Mutating a minibinder against a DUF995 domain protein

The target is a DUF995 domain-containing protein from Lichenibacterium.

Target sequence: MGGRWIEIGMAVVLVGAPLAARADDPPAPASTPALAGAAAWARVVGNTVTGTTPDGPYSELFAPDGTLTIVDNDGKADGRWALKGDKICTRVDDEEEECRAVEAQGADGAFVDEGGTRYPFTILPGNPKGL

Starting binder, 94 residues: QSLTPAQEAFVNENFFGKSLPEGVEFSELFKSEEDRKKMEKFMKSVVEEYEKSGKSLEEVKTEKFNELSLDEKVEILKIQEVAKEKMEEFEKQQ

In silico complex, binder last:
């Protein structure tokens, strides 16, 4: 973990290459913008997120038309999402709707609940899980 | 460039989930002509690829959405939400 940016480009002061030496790699990525709200959500839509909750790993595909499919330890379920302002509201099966903030940076993201608890996820391009 | 009847059927099936109410024109689903043109351009690209490709509507919709820039994606998502809200409002007037 150690902050992937540190391991890739920033971490070492005296050991390994100085920060300038990493300029010889393929063009170093510009600072990847941290996104929130609708912009973060636009990174997620059409793609699959994977993450872990206390109940185990999950994968979730968010289609552009407002549908979603989730697979976890309990199996596969369908639902819907809506962008309401800068929050994403989801409802799986007949369960209660939940609205959360969303953040994204590169291939990483998180849902953030009302209490500020972060639920990190990784964004996988497309539908690699076949959902 | 107005949607064709086939393109309107696509809209009913995939972005609004239902037919437009009687007497409601597609343009009435948008806040502005600029928004309408942006949404129509995107939707037309989906319909044209769907008609040519033999792929499912879900595949084509996702592929065409993923070809958009981040700014364009944000615009389309926001325009789509407004259109869904207006569709619901018009149905209440029926």
């Amino acid at each position: 973990m150690g902050g992937r940016w540190i391991e890739i480009g920033m971490a070492v002061v005296l050991v390994g290459a100085p920060l300038a030496a990493r300029a010889d790699d393929p063009p170093a990525p510009a600072s990847t913008p941290a996104l929130a709200g609708a912009a973060a959500w636009a990174r997620v839509v059409g793609n699959t997120v994977t993450g872990t909750t206390p109940d185990g790993p999950y994968s979730e595909l968010f289609a552009p038309d407002g549908t979603l499919t989730i697979v976890d330890n309990d199996g596969k379920a369908d639902g819907r999402w809506a962008l309401k302002g800068d929050k994403i509201c989801t409802r799986v099966d007949d369960e209660e709707e939940e609205c959360r903030a969303v953040e994204a940076q590169g291939a990483d993201g998180a849902f953030v609940d009302e209490g500020g608890t972060r639920y990190p996820f990784t964004i996988l391009p497309g539908n690699p899980k076949g959902l | 460039q107005s949607l064709t009847p086939a393109q309107e059927a696509f809209v009913n099936e995939n972005f609004f989930g239902k037919s437009l109410p009687e007497g409601v024109e597609f343009s009435e689903l948008f806040k502005s002509e600029e928004d309408r043109k942006k949404m129509e351009k995107f939707m037309k690209s989906v319909v044209e690829e769907y008609e040519k490709s033999g792929k499912s509507l879900e595949e084509v919709k996702t592929e065409k959405f993923n070809e958009l820039s981040l700014d364009e994606k944000v615009e389309i998502l926001k325009i789509q939400e407004v259109a869904k809200e207006k569709m619901e409002e018009f149905e209440k007037q029926q």

All structures and effects on binding below are computed, reflecting how a structure prediction model judged each interface, and none was measured.

1. The first variant was S2F, in a binder loop where Ser2 had no lasting contact with the target. Predicted affinity was essentially unchanged, so the starting design remained the current lead. Phe2 did not engage the target either, which suggests that the position was too remote for a larger side chain to matter.

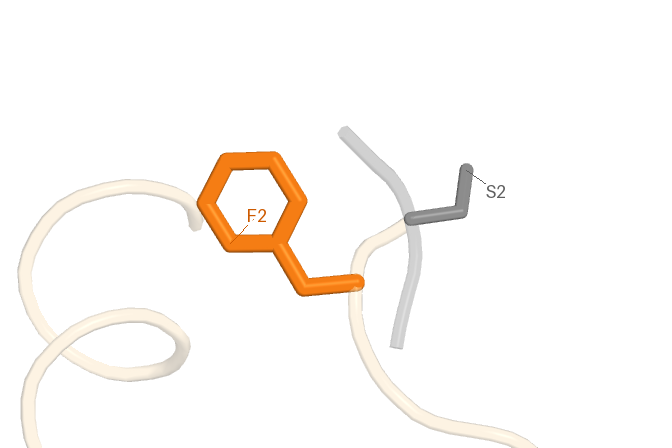
S2F, with no target residue near enough to draw; the close-ups show the old side chain in gray, the new one in orange and target residues in blue. The close-ups each come from a single predicted structure, whose polar contacts are dashed; the text counts only contacts that most of the models share.

2. L77W enlarged a leucine in binder helix 4 that rested against the target's Trp41, Ala42 and Val45. Predicted affinity was far lower, and the variant could not be placed reliably on the target. The patch is hydrophobic, but a rigid indole may need more room than it offers.

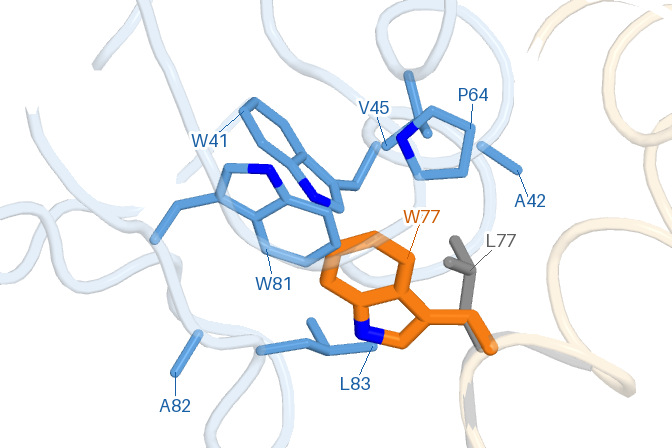
L77W laid onto the earlier design's pose, with target residues including Trp41, Ala42 and Val45.

3. In binder helix 3, N66E replaced an asparagine that only grazed the target's Val45, Gly46 and Asn47. The result was a much lower predicted affinity. Glu66 still brushed Val45 and Asn47 but no longer Gly46, and the binder's Leu70 lost its contact with target Ala42. A longer, charged side chain may fit poorly where a neutral amide could approach the target's backbone.

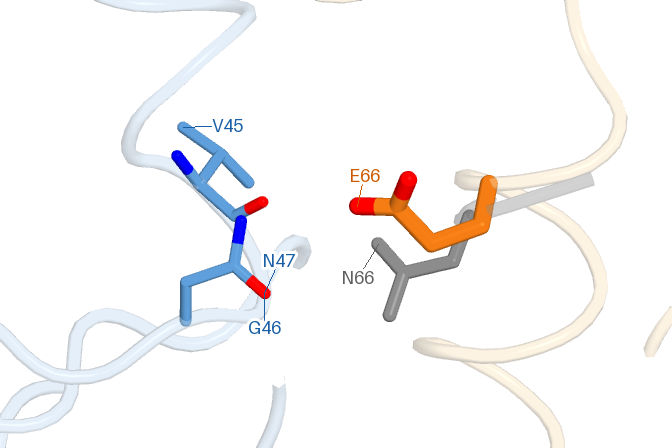
N66E beside target Val45, Gly46 and Asn47.

4. N14L/L77F changed Asn14 in binder helix 1, which just reached target Asp65, along with Leu77, which lay against target Trp41, Ala42 and Val45. Predicted affinity came out far lower. Leu14 stayed marginal, while Phe77 kept the leucine's partners and added target Trp81 and Leu83. The binder's Lys84 lost its hydrogen bond to the backbone of target Asp65. Extra bulk at 77 may have shifted the helix, although the two mutations cannot be separated here.

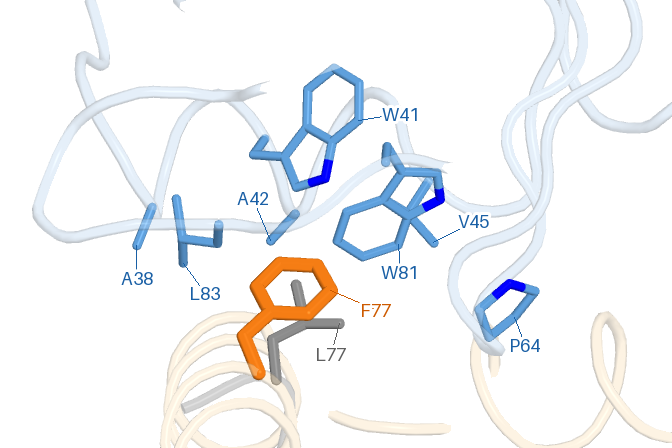
L77F among target residues including Trp41, Ala42, Val45, Trp81 and Leu83.

5. F65H swapped the ring in binder helix 3 that sat against the target's Val45 and Pro64. This variant had a far lower predicted affinity. His65 touched the same residues and the binder's Glu81 gained contact with target Ala82, but binder Lys84 again lost its hydrogen bond to the target backbone. A smaller, polar ring was probably a poor cover for this nonpolar surface.

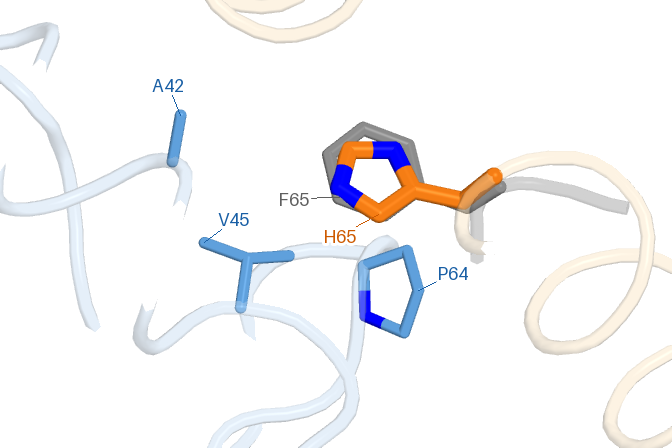
F65H with target Ala42, Val45 and Pro64.

6. Lys78 in binder helix 4 made only glancing contact with target Ala38 and Leu83, and K78F put an aromatic ring there. Predicted affinity was lower. Phe78 settled against both residues, and the binder's Leu70 picked up target Ala39. These contacts do not explain the loss, but they show that more packing need not improve a prediction.

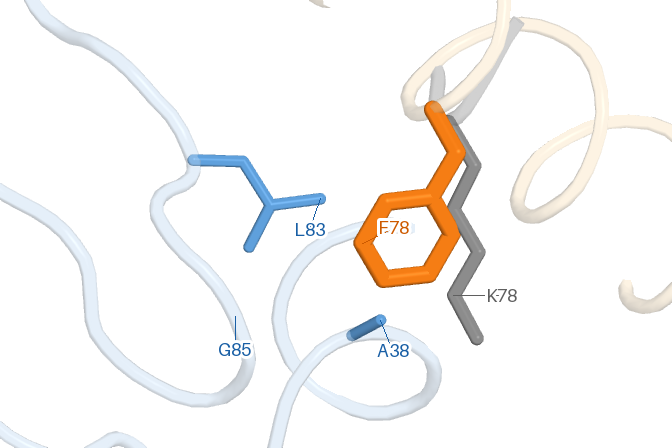
K78F near target Ala38, Leu83 and Gly85.

7. F65M/V74A altered two hydrophobic binder residues: Phe65, against target Val45 and Pro64, and Val74 in helix 4, against target Ala38 and Ala39. Predicted affinity dropped a long way, and no dependable binding mode emerged. Losing a flat ring and trimming a valine could both have thinned the nonpolar interface, so neither can be blamed alone.

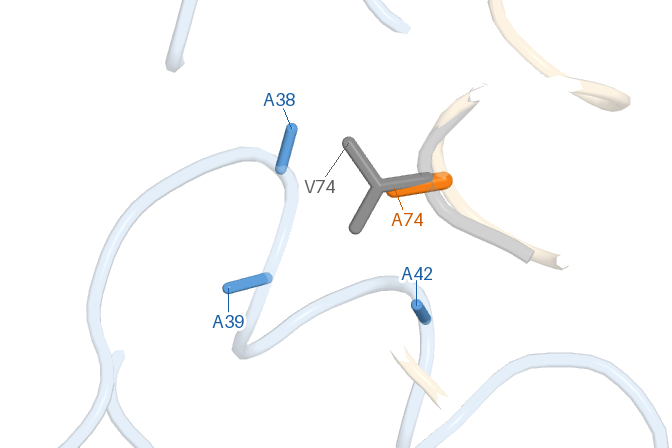
V74A laid onto the earlier design's pose, with target Ala38, Ala39 and Ala42.

8. L70I exchanged one isomer for another in binder helix 4, where Leu70 leaned on the target's Ala42 and Arg43. It gave a lower predicted affinity. Ile70 kept both partners, so the contacts offer no explanation. Isoleucine branches closer to the backbone, which may suit the helix or this surface less well.

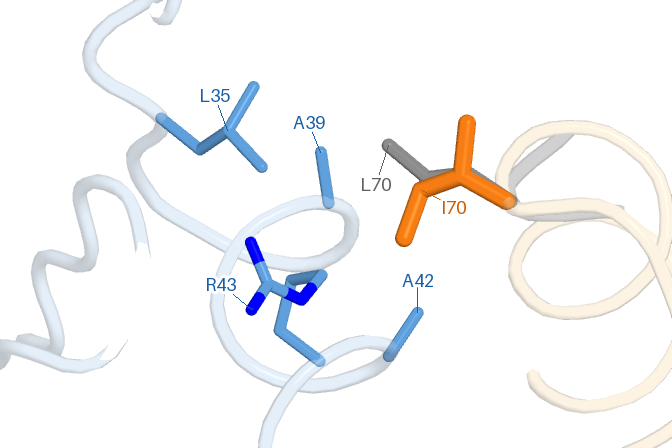
L70I with target Leu35, Ala39, Ala42 and Arg43.

9. F16N put a small polar residue into a binder loop, where Phe16 had no consistent target contact. Predicted affinity was higher, and this variant became the current lead. Asn16 made no steady contact either. Elsewhere, the binder's Thr62 gained target Pro64, while binder Lys61 lost its salt bridge to target Asp65. The benefit was presumably indirect, perhaps a small change in how helix 3 was seated.

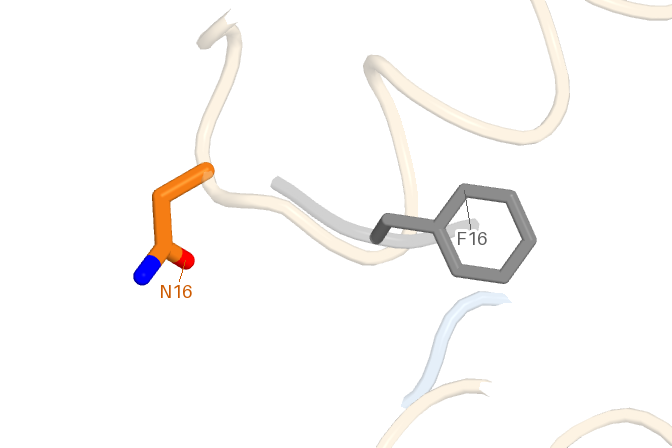
F16N, with the old binder laid onto the new pose and no target residue close enough to draw.

10. On the F16N background, L70V/E81V placed two valines in binder helix 4. Leu70 had contacted target Ala42 and Arg43, and Glu81 had lain against target Leu83. Predicted affinity was much lower, and the binder's placement became uncertain. Valine is shorter than either residue and less comfortable in a helix. That fits the isoleucine result at 70, though E81V may have contributed too.

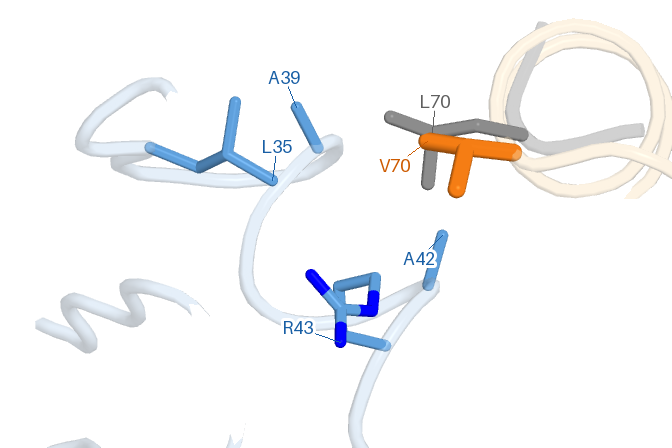
L70V with target Leu35, Ala39, Ala42 and Arg43.

11. L77W was tried on the current lead, whose Leu77 touched the target's Ala42, Val45 and Trp81. Once more the predicted affinity was far lower, with no trustworthy arrangement of the complex. Seeing this on two backgrounds strengthened the inference that tryptophan was too large for the site.

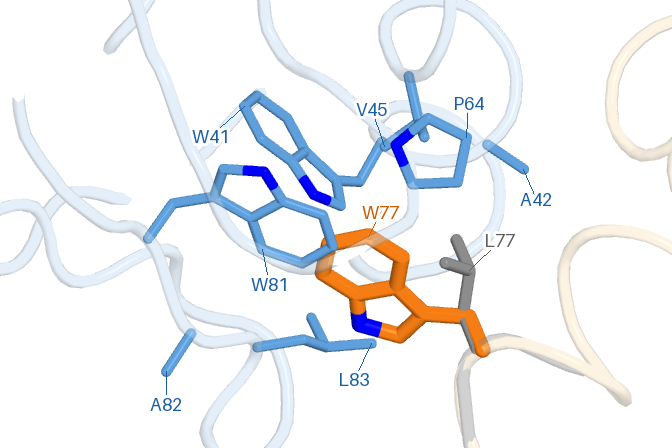
L77W laid onto the earlier design's pose, with target residues including Ala42, Val45 and Trp81.

12. F65L substituted an aliphatic side chain for the binder ring covering target Val45 and Pro64. Predicted affinity ended up far lower. Leu65 held Pro64 but lost Val45, and new hydrogen bonds from the binder's Lys73 to the backbone of target Ala42 and Val45 did not compensate. Hydrophobicity alone seemed insufficient, with the breadth of the phenyl ring likely to matter too.

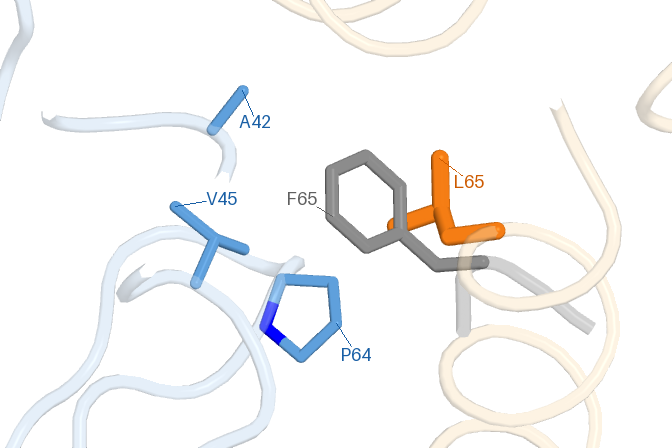
F65L beside target Ala42, Val45 and Pro64.

13. F65V put a still smaller side chain in place of the same phenylalanine, again opposite target Val45 and Pro64. The variant was far lower in predicted affinity and could not be docked with any certainty. Valine probably lacked the reach to bridge the two residues. Together with histidine and leucine, it pointed to a need for a large nonpolar ring.

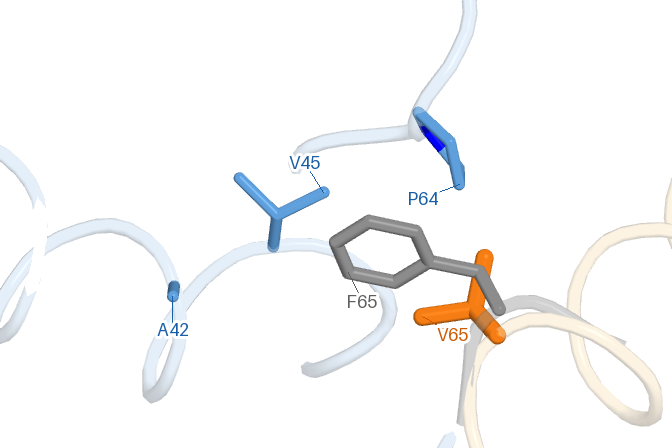
F65V laid onto the earlier design's pose, with target Ala42, Val45 and Pro64.

14. K73F changed a lysine in binder helix 4 that lay along target Ala42. A large fall in predicted affinity followed, leaving no reliable complex to inspect. Lysine can offer a slender nonpolar stem while keeping its charged tip in water or near backbone carbonyls, and a rigid ring probably could not play that role.

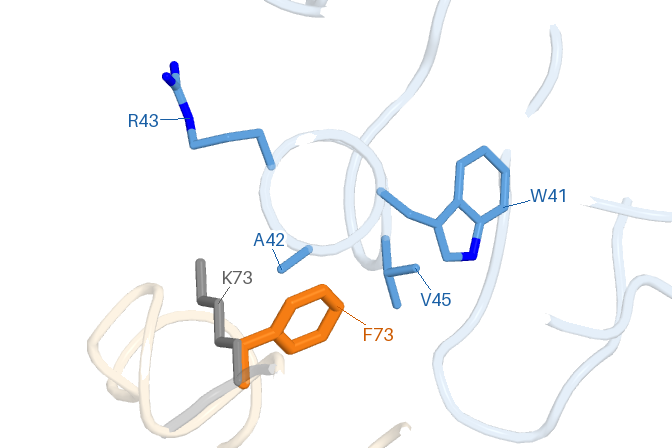
K73F laid onto the earlier design's pose, with target Trp41, Ala42, Arg43 and Val45.

15. V74A/E81N shortened two binder side chains, Val74 against target Ala38 and Ala39, and Glu81 against target Leu83. Predicted affinity was much lower. Ala74 only skimmed Ala38, Ala39 and Ala42. Asn81 formed a hydrogen bond to the backbone of Leu83, and the binder's Lys78 moved against Ala38. Alanine may be too small to fill the space over the target's alanines, but V74A was never tested alone.

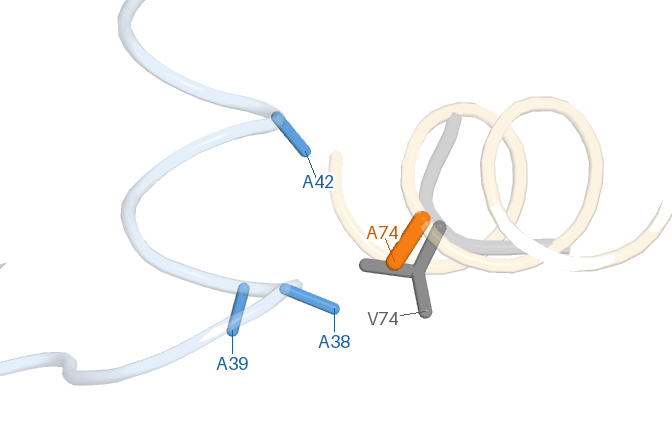
V74A facing target Ala38, Ala39 and Ala42.

16. K84I removed a positive charge from binder helix 4, where Lys84 sat near the likewise positive target Arg80. Predicted affinity hardly moved, and the current lead kept its lysine. Ile84 had no steady target contact, although the binder's Asn16, Lys78 and Glu81 gained contacts with target Arg80, Ala38 and Lys84, respectively. The repulsion may have been mild, or its relief offset by other changes.

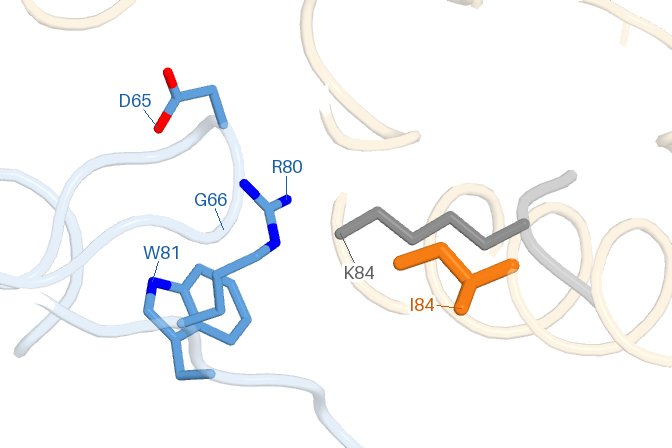
K84I near target Asp65, Gly66, Arg80 and Trp81.

17. K61M replaced a lysine in binder helix 3 that, in the current lead, rested on target Pro64. Predicted affinity was higher, making F16N/K61M the current lead. Met61 contacted both Pro64 and Asp65 of the target. The binder's Glu58 also came against Asp65, while binder Glu81 reached target Lys84 and hydrogen bonded to the backbone of target Gly85. With the lysine's salt bridge already gone, an uncharged chain of similar length probably suited the proline better.

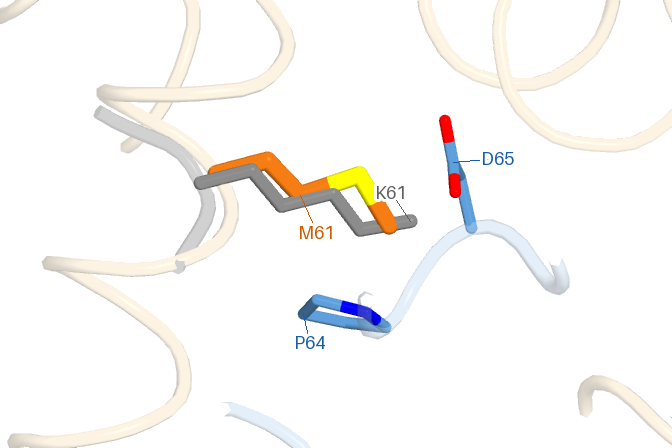
K61M with target Pro64 and Asp65.

18. E13L/E58S changed two binder glutamates, in helices 1 and 3, that both lay near the negatively charged target Asp65. Glu58 also pressed against that aspartate and hydrogen bonded to target Thr67. The pair gave a higher predicted affinity and joined the current lead. Leu13 now lay against Asp65, and Ser58 hydrogen bonded to it. The binder's Asn66 closed onto target Gly46, while binder Glu81 lost contact with target Lys84. Relief of charge repulsion was the likely reason, though each mutation's share is unknown.

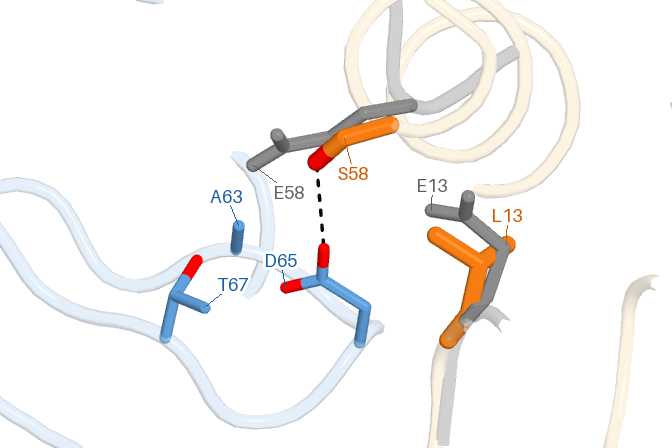
E58S and E13L with target Ala63, Asp65 and Thr67.

19. V74F enlarged the binder valine that sat over target Ala38 and Ala39. Predicted affinity stayed about the same, so the current lead retained Val74. Phe74 touched the same alanines and gained no new partner. This site apparently had room for a ring but no use for its extra surface.

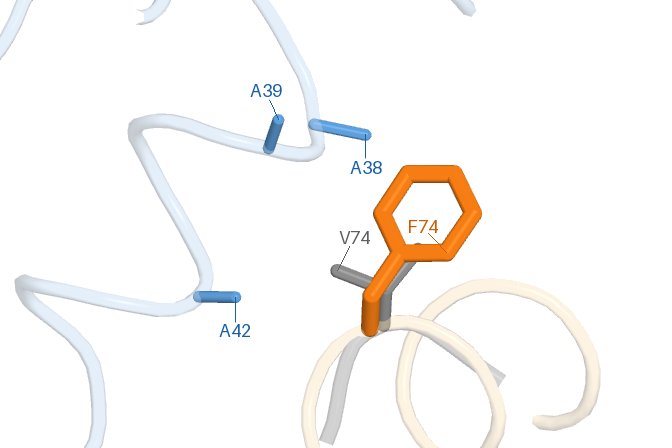
V74F over target Ala38, Ala39 and Ala42.

The best design overall was E13L/F16N/E58S/K61M, from variant 18. Its predicted affinity was far higher than that of the starting binder, and its interface was modelled with confidence.

Final sequence: QSLTPAQEAFVNLNFNGKSLPEGVEFSELFKSEEDRKKMEKFMKSVVEEYEKSGKSLSEVMTEKFNELSLDEKVEILKIQEVAKEKMEEFEKQQ

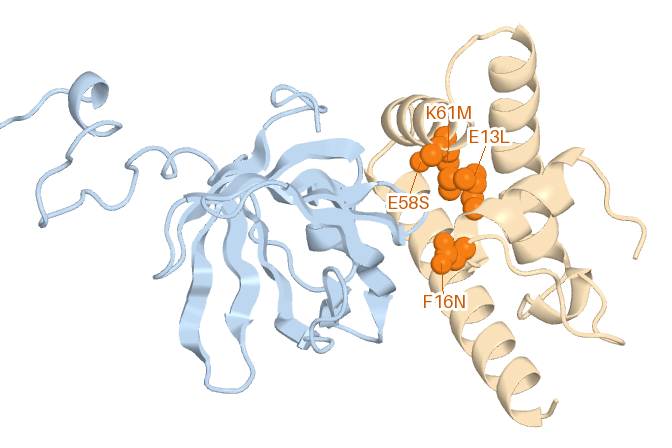
The final complex, with the target in pale blue, the binder in pale orange and the side chains that differ from the start as orange spheres.

For this target, the predictions favored a closely fitted hydrophobic core from binder helices 3 and 4. That meant a broad nonpolar ring, Phe65, across target Val45 and Pro64, with Leu77 against target Trp41, Ala42 and Val45, and Leu70 against target Ala42 and Arg43. The binder's flexible Lys73 lay along target Ala42, and either valine or phenylalanine served at 74 over target Ala38 and Ala39.

The gains came outside that core. Around target Pro64 and Asp65, the predictions favored uncharged binder residues: Met61, and the combination of Leu13 with the hydrogen-bonding Ser58. Asn16 seemed to help indirectly. The binder's Asn66, Gln80 and Glu81 hydrogen bonded to the target backbone at Gly46, Pro64 and Gly85, respectively, although Gln80 was never varied and Glu81 was changed only alongside other mutations.

The predictions argued against acidic side chains near target Asp65 or at binder position 66, smaller or more polar replacements for Phe65, branching close to the backbone at 70, and aromatic rings at 73, 77 or 78. Alanine at 74 was also suspect, on the evidence of double mutants only.